Designing a minibinder against 2-hydroxychromene-2-carboxylate isomerase

The target was 2-hydroxychromene-2-carboxylate isomerase from Betaproteobacteria.

Target sequence: MASNAIEFYFDFSSPFGYFAATKIGAIGEEFDREISWKPFMIGAALKVTGGVPLPMVPLKGDYSKKDMERTSRLWDIPYKQPEKFPISSQAPCRLIYWLQDIAPERQEEAILRLYQAYFVEGLDISSPEIAAKVISSIKGSEDELIAVTQDEKIKARLKDECELAIKKGVFGSPFIIVDDEPFWGSDRLEQVREWLKTGGF

Starting binder sequence: MTKEERKEEARKRFNQFKSFAEFIAPDDEDKEYVDEYIKEAEKYLESVEEDEDLTEDKLKKFLKIVDNLQKEVLKKIFQ

This is the structural model for those sequences.
Amino acid sequence: MASNAIEFYFDFSSPFGYFAATKIGAIGEEFDREISWKPFMIGAALKVTGGVPLPMVPLKGDYSKKDMERTSRLWDIPYKQPEKFPISSQAPCRLIYWLQDIAPERQEEAILRLYQAYFVEGLDISSPEIAAKVISSIKGSEDELIAVTQDEKIKARLKDECELAIKKGVFGSPFIIVDDEPFWGSDRLEQVREWLKTGGF
Amino acid sequence: MTKEERKEEARKRFNQFKSFAEFIAPDDEDKEYVDEYIKEAEKYLESVEEDEDLTEDKLKKFLKIVDNLQKEVLKKIFQ
Repeated sequence: MASNAIEFYFDFSSPFGYFAATKIGAIGEEFDREISWKPFMIGAALKVTGGVPLPMVPLKGDYSKKDMERTSRLWDIPYKQPEKFPISSQAPCRLIYWLQDIAPERQEEAILRLYQAYFVEGLDISSPEIAAKVISSIKGSEDELIAVTQDEKIKARLKDECELAIKKGVFGSPFIIVDDEPFWGSDRLEQVREWLKTGGF
Repeated sequence: MTKEERKEEARKRFNQFKSFAEFIAPDDEDKEYVDEYIKEAEKYLESVEEDEDLTEDKLKKFLKIVDNLQKEVLKKIFQ
């Protein structure tokens, strides 16, 4: 570990977060940089920035839906907007922070599986039961995992991580920090690659 | 617009409000708070869906009620 990790902030309710999550691991491998996976809830940032979720913003919401569908086709990533969208990502975020303590080497797999459950299979992962079922194929029993979503230390961990992210200027998903330089959006991954390649510009 | 189309529009607006409220409530306390507003909106929606004489004016009144509930949720969350 010669270099700082790439910080990758993402919300499970964010299709662009999903698209970037499928790519960021390979970018880290290309440049020998670890990924620091940071589950994040956009709703926490909205309390600071104001406004409404992008899908509900006039004109911009319609555009964003087309942009998500276009990105899915361009990147050849399976995607279908779920019927319940957006959702609270509290339960799946809590499970990933727990997994970071128990089996951090499995978290990338778990994150991608949860994203697929939501954006490919249409499962409501805001449900602790559904999120737990997805993670149980990797670690733990469903009953243990449901209890994790209610554990006071895990709840505090998610809250603290969201507060820290906001202090660092994180407001959306995906939000990527490379050597203290912020990049917001899946459409910034090429800038992230170039920044890693050149050391900055 | 038919009566059935008016009921569909009411359900669509309610679903938009519910998704909004749930998404912006990251804390358990905020979630508990917004759930009260969601339940209130649902009662109005049920009244609309059971109305055999649902008019355009009644739909507009329902939409205004939900818009006001959404403003209240925004106000409380931003405190």

All structures and binding effects described here were computed rather than measured.

1. Introduced together into the starting binder, Phe23→Met, Asp28→Met and Lys31→Leu lowered the predicted affinity. Phe23, in the first helix, had packed against target Ser13, Ile42, Leu46, Pro53 and Pro86. In the second helix, Asp28 had hydrogen-bonded to target Gln90 and formed salt bridges with Arg94 and Lys155, while Lys31 only grazed Gln90. The variant could not be placed reliably on the target, so its contacts were unknown. Losing both a rigid ring and a well-paired charge probably hurt, but the effects could not be separated. The starting design remained the running best.

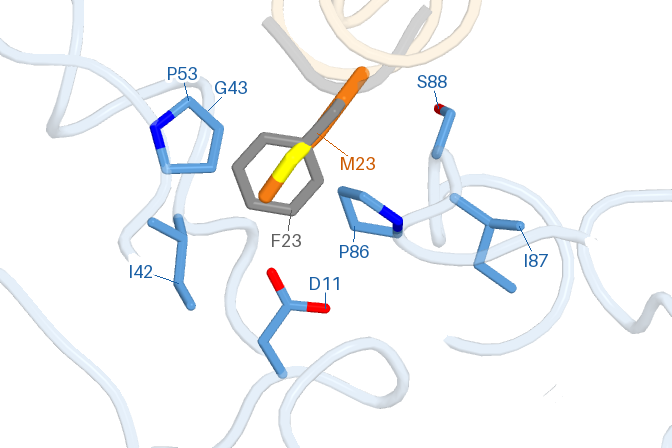
Phe23→Met near target Ile42, Pro53 and Pro86, with the old side chain in gray, the new one in orange and target residues in blue. These views use one predicted model apiece and draw its polar contacts as dashes; the text goes by what most predictions agree on, which may be fewer bonds.

2. The pair Phe23→Lys and Asp30→Lys was a large setback for predicted binding, and again no dependable binding mode emerged. Lysine at 23 offered a charge to a largely nonpolar patch that had held an aromatic ring. Asp30, in the second helix, had formed a salt bridge with target Lys47, so reversing its charge could have turned attraction into repulsion. Either might account for the loss, and neither was kept.

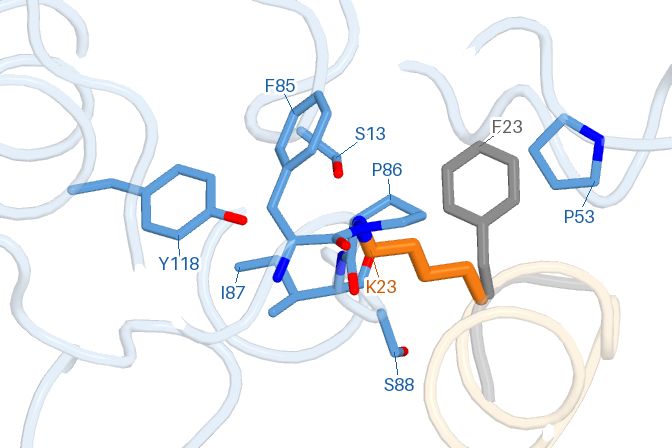
Phe23→Lys, overlaid on the earlier design's pose, near target Ser13, Pro53, Pro86 and Ile87.

3. For Phe20→Ile, Phe23→Ala and Asp28→Tyr, the computed effect on binding was unfavorable. Phe20, a helical turn before Phe23, had rested on target Val52, Pro53 and Met56. This design removed both rings, along with the carboxylate that had paired with target Arg94 and Lys155. Its position on the target was uncertain, so reduced packing and lost salt bridges were only plausible explanations. The starting design stayed ahead.

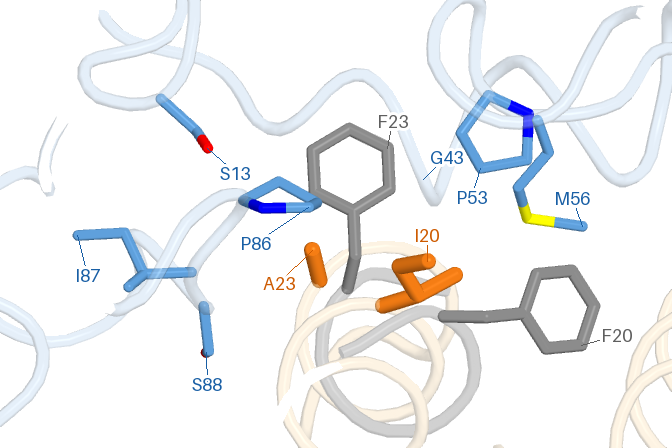
Phe23→Ala and Phe20→Ile near target Ser13, Pro53, Met56 and Pro86.

4. On its own, Pro26→Leu improved the predicted affinity. In the loop between the binder's first two helices, proline had packed against target Met41, Gly43, Ala44 and Lys47, with a backbone hydrogen bond to Gln90. Leucine preserved all of this. Nearby, binder Asp27 lost its salt bridge to target Lys47 and Asp28 its hydrogen bond to Gln90, so the contacts alone did not explain the gain. Perhaps the longer side chain fitted this shallow surface more closely, or the loop settled better without proline's constraint. This design became the running best.

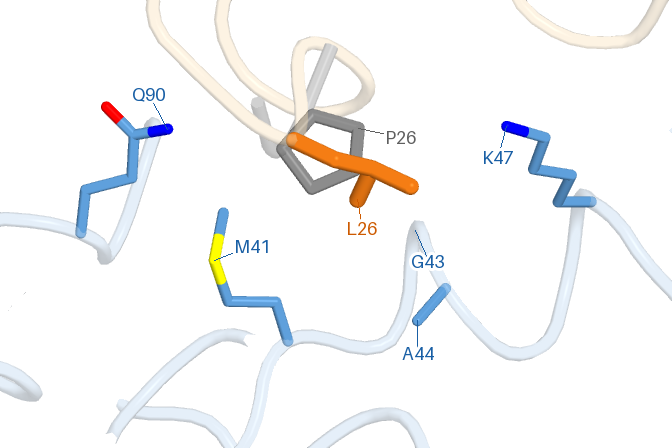
Pro26→Leu beside target Met41, Gly43, Ala44, Lys47 and Gln90.

5. Introduced into this binder, Ser19→Gly weakened modelled binding. The serine, in the first helix, had only brushed target Lys84, Phe85 and Pro86, and glycine lay just as lightly against Lys84, Pro86, Ile87 and Ser88. No firm interaction disappeared. Glycine's poor helix propensity may have been a cost that nothing in this design offset, and the running best kept its serine.

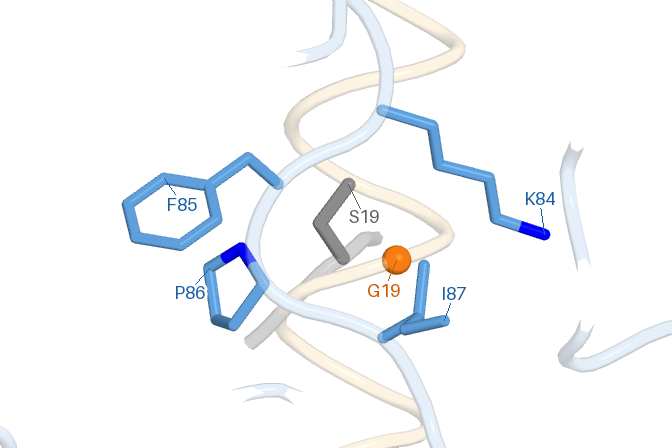
Ser19→Gly beside target Lys84, Phe85, Pro86 and Ile87.

6. The predicted effect of Glu22→Gly was unfavorable. From the first helix, Glu22 had formed a salt bridge with target Lys84, whereas glycine made only a glancing contact with Ser88. Binder Lys18 also ceased to sit near Lys84, but relief of that like-charge approach was evidently not enough. The lost bridge was the likeliest cause, possibly compounded by a less stable helix, and Glu22 was retained.

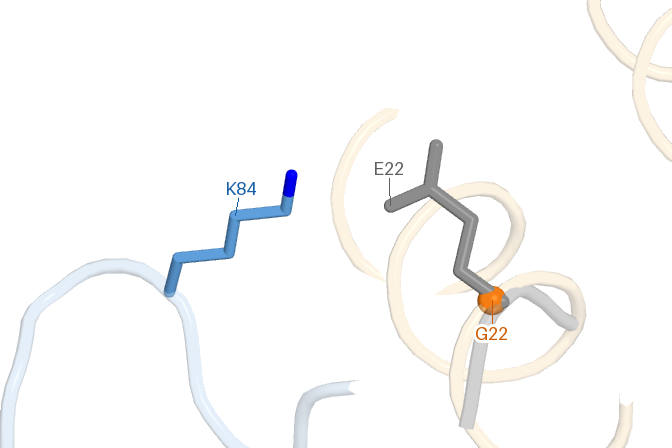
Glu22→Gly near target Lys84.

7. Together, Phe20→Met, Phe23→Pro and Leu26→Glu sharply reduced the predicted affinity. In the running best, Phe20 lay on target Met56, Phe23 on Ser13, Ile42, Pro53, Pro86 and Ile87, and Leu26 on the surface around Met41 and Ala44. The variant had no trustworthy placement. Proline would have removed the ring and could have distorted the first helix, while glutamate put a charge where leucine had packed. The blame could not be apportioned, and all three substitutions were dropped.

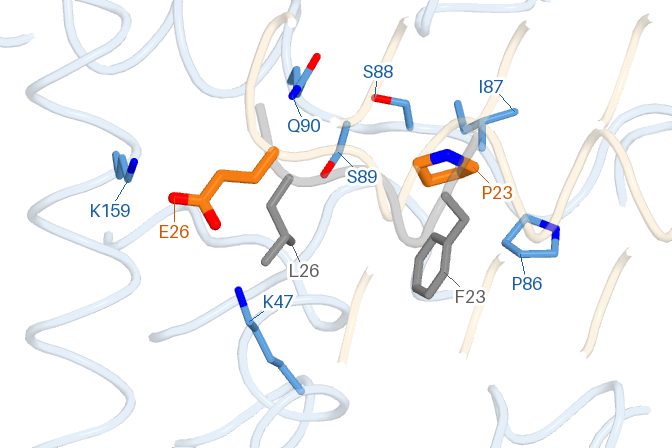
Phe23→Pro and Leu26→Glu, overlaid on the earlier design's pose, near target Lys47, Pro86, Ile87 and Gln90.

8. Combining Glu22→Gly with Ile24→Leu was a setback for computed binding. Position 24, late in the first helix, only skimmed target Leu46 with either side chain. Gly22 behaved as in design 6, giving up the salt bridge to target Lys84, and binder Lys18 again lost its proximity to that lysine. Since Glu22→Gly had been unfavorable alone, it probably explained this result too. The running best was unchanged.

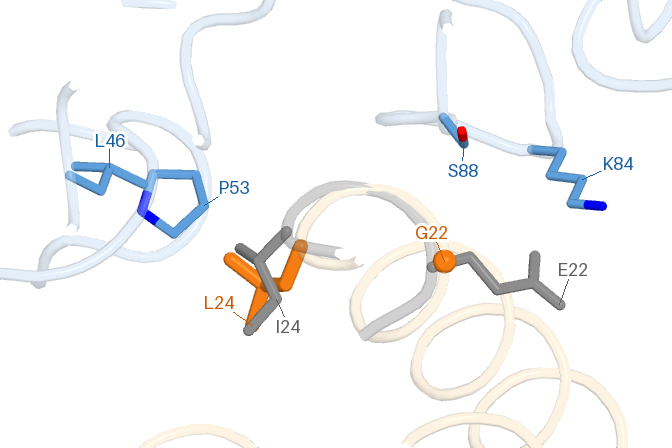
Glu22→Gly and Ile24→Leu near target Leu46, Pro53, Lys84 and Ser88.

9. With Phe23→Thr and Leu26→Ile, the modelled effect on binding was unfavorable. Ile26 kept leucine's packing partners and the backbone hydrogen bond to target Gln90. Thr23 still touched target Pro53 and Pro86 but no longer packed against Ser13, Ile42 or Ile87, and the approach between binder Lys18 and target Lys84 disappeared. The pattern suggested that threonine was too small to fill the ring's site, although a cost from the branched isoleucine could not be excluded. Neither substitution was carried forward.

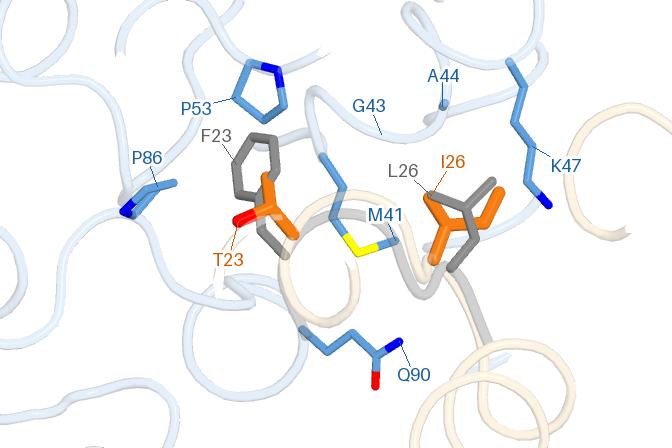
Phe23→Thr and Leu26→Ile near target Met41, Ala44, Lys47, Pro53 and Pro86.

10. Introduced alone, Lys18→Glu left the predicted affinity about the same. It removed the first-helix positive charge that had sat close to target Lys84, but the glutamate found no stable partner, and binder Leu26 lost its backbone hydrogen bond to target Gln90. Any electrostatic relief may have been small or cancelled by that loss. The running best still carried only Pro26→Leu.

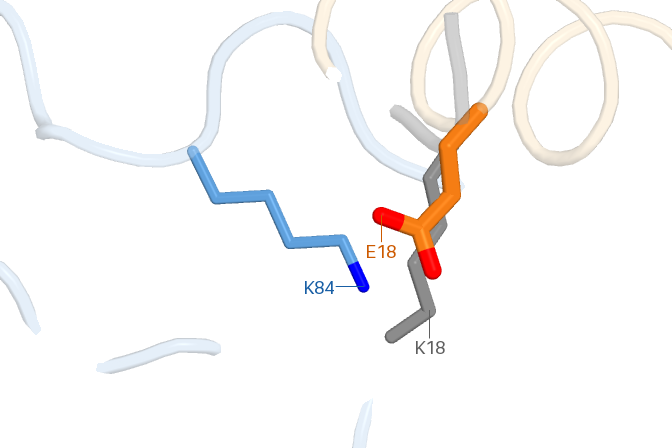
Lys18→Glu near target Lys84.

11. The combination of Asn15→Ile, Lys18→Glu and Leu63→Asn was an improvement for predicted binding. Asn15, in the first helix, had made no lasting contact, whereas isoleucine packed against target Glu83 and Lys84, presumably on their aliphatic portions. Glu18 now packed against Lys84 as well. Binder Arg11 gained a salt bridge with target Glu83, and Ser19 a hydrogen bond to the backbone of Phe85, although Glu8 came close to the like-charged Glu83. Position 63, in the third helix, stayed off the interface. Because Lys18→Glu had been neutral alone, Ile15 may have helped seat the helix against this target loop, but its contribution was never isolated. All three substitutions entered the new running best.

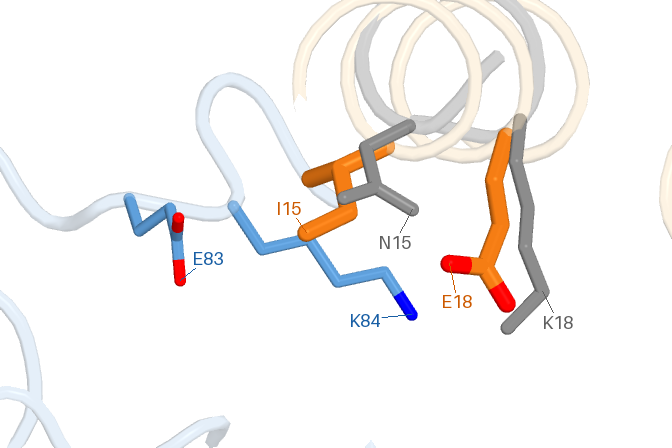
Asn15→Ile and Lys18→Glu beside target Glu83 and Lys84.

12. The computed effect of Ser19→Gly with Asn68→Asp was favorable. Serine's hydrogen bonding to the backbone of target Phe85 and Pro86 gave way to light contact with Lys84, Pro86, Ile87 and Ser88. Neither residue at 68, in the third helix, engaged the target, although Ile77 in that helix regained packing against target Lys47. These contacts did not readily explain the gain, particularly as Ser19→Gly had been unfavorable in design 5. Glycine may have suited the helix's new contacts with the target loop, or Asp68 may have acted indirectly. Both were carried forward in the new running best.

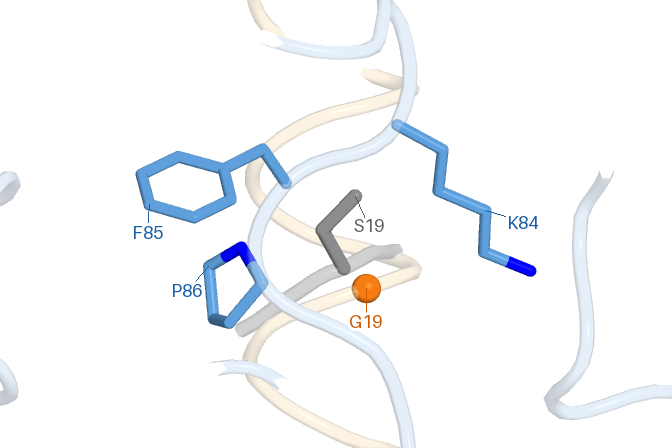
Ser19→Gly beside target Lys84, Phe85 and Pro86.

13. Introduced together, Ile24→Leu, Lys39→Glu and Ala41→Gly roughly conserved the predicted affinity. Leu24 grazed target Leu46 as isoleucine had, and positions 39 and 41, in the second helix, had no persistent contact with the target before or after. Their peripheral location probably explained why even a charge reversal and a helical glycine were tolerated. The running best was retained.

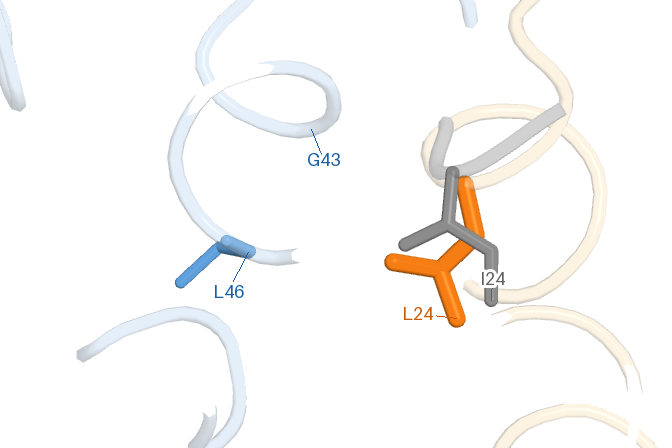
Ile24→Leu near target Gly43 and Leu46.

14. By itself, Ile24→Leu was a neutral change for modelled binding and was not adopted. Both isomers made only marginal contact with target Leu46, so the branching of this side chain seemed to matter little. This supported the reading that Gly22 had caused the loss in design 8.

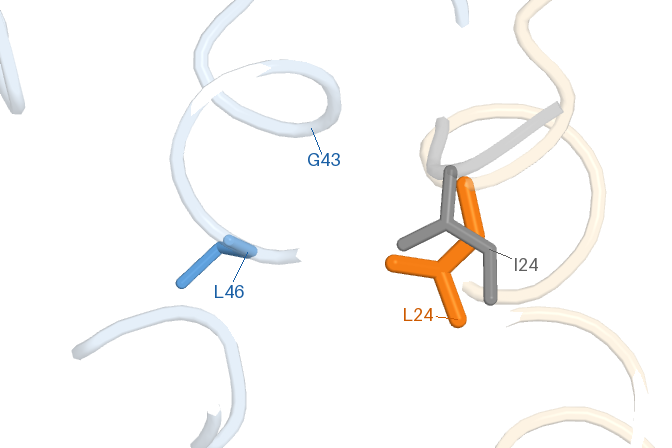
Ile24→Leu beside target Gly43 and Leu46.

15. For Gln16→Met, Phe20→Met and Phe78→Leu, the net predicted effect was negligible. In the first helix, Gln16 had only brushed target Met56 and Phe85, whereas methionine packed on Met56, and Met20 kept the ring's contacts with Pro53 and Met56. Near the end of the third helix, Leu78 still packed against target Leu46 and Lys47 but missed Gly50, and neighboring Ile77 lost its contact with Lys47. Gains at one edge may have balanced losses at the other. The tolerance of Met20 also hinted that the other substitutions had driven the loss in design 7. The running best stood.

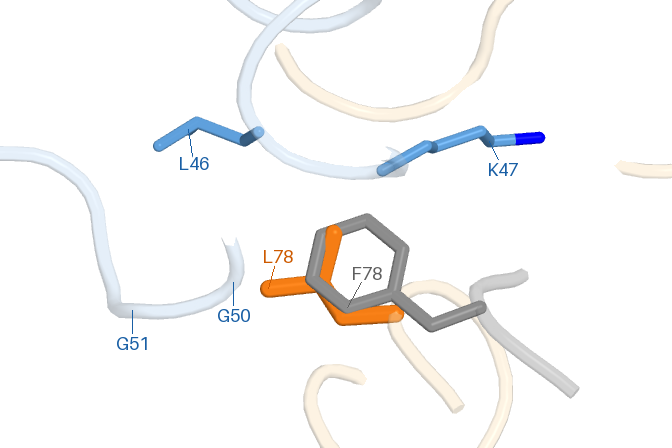
Phe78→Leu beside target Leu46, Lys47, Gly50 and Gly51.

The overall best was design 12, carrying Asn15→Ile, Lys18→Glu, Ser19→Gly, Pro26→Leu, Leu63→Asn and Asn68→Asp. It was predicted to bind far better than the starting design, with a confidently modelled interface.

Final binder sequence: MTKEERKEEARKRFIQFEGFAEFIALDDEDKEYVDEYIKEAEKYLESVEEDEDLTEDKLKKFNKIVDDLQKEVLKKIFQ

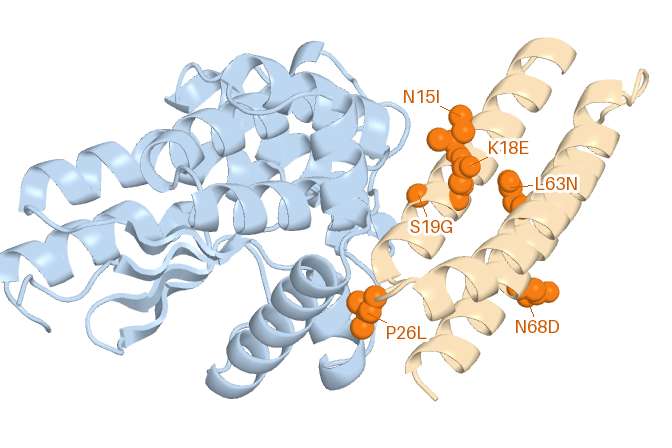
The final complex, with the target in pale blue, the binder in pale orange and the side chains that differ from the start as orange spheres.

Against this target, the predictions favored a nonpolar center built around binder Phe23, whose ring packed on target Ser13, Ile42, Pro53, Pro86 and Ile87. Every design that replaced it fared worse, although it was never changed alone. Leucine was preferred to proline at 26, over target Met41, Gly43, Ala44 and Lys47, beside a backbone hydrogen bond from binder Ala25 to target Gln90. Hydrophobic side chains at binder positions 20, 74, 77 and 78 covered target Leu46, Lys47, Gly50, Val52, Pro53 and Met56, and those at 20 and 78 did not appear to need to be aromatic.

Around this center, the models favored complementary charges: binder Glu22 and Glu18 against target Lys84, Arg11 against Glu83, and Asp28 against Lys155, with Ile15 packing along target Glu83 and Lys84. Only for Glu22 did a single substitution show a predicted benefit from the acidic side chain. The predictions argued against glycine at 22 and against small, charged or helix-breaking residues at 23, and less directly against a charge at 26 or removing the acids at 28 and 30. Glycine at 19 was favored only alongside the other late substitutions, so it should not be assumed to transfer to a different binder.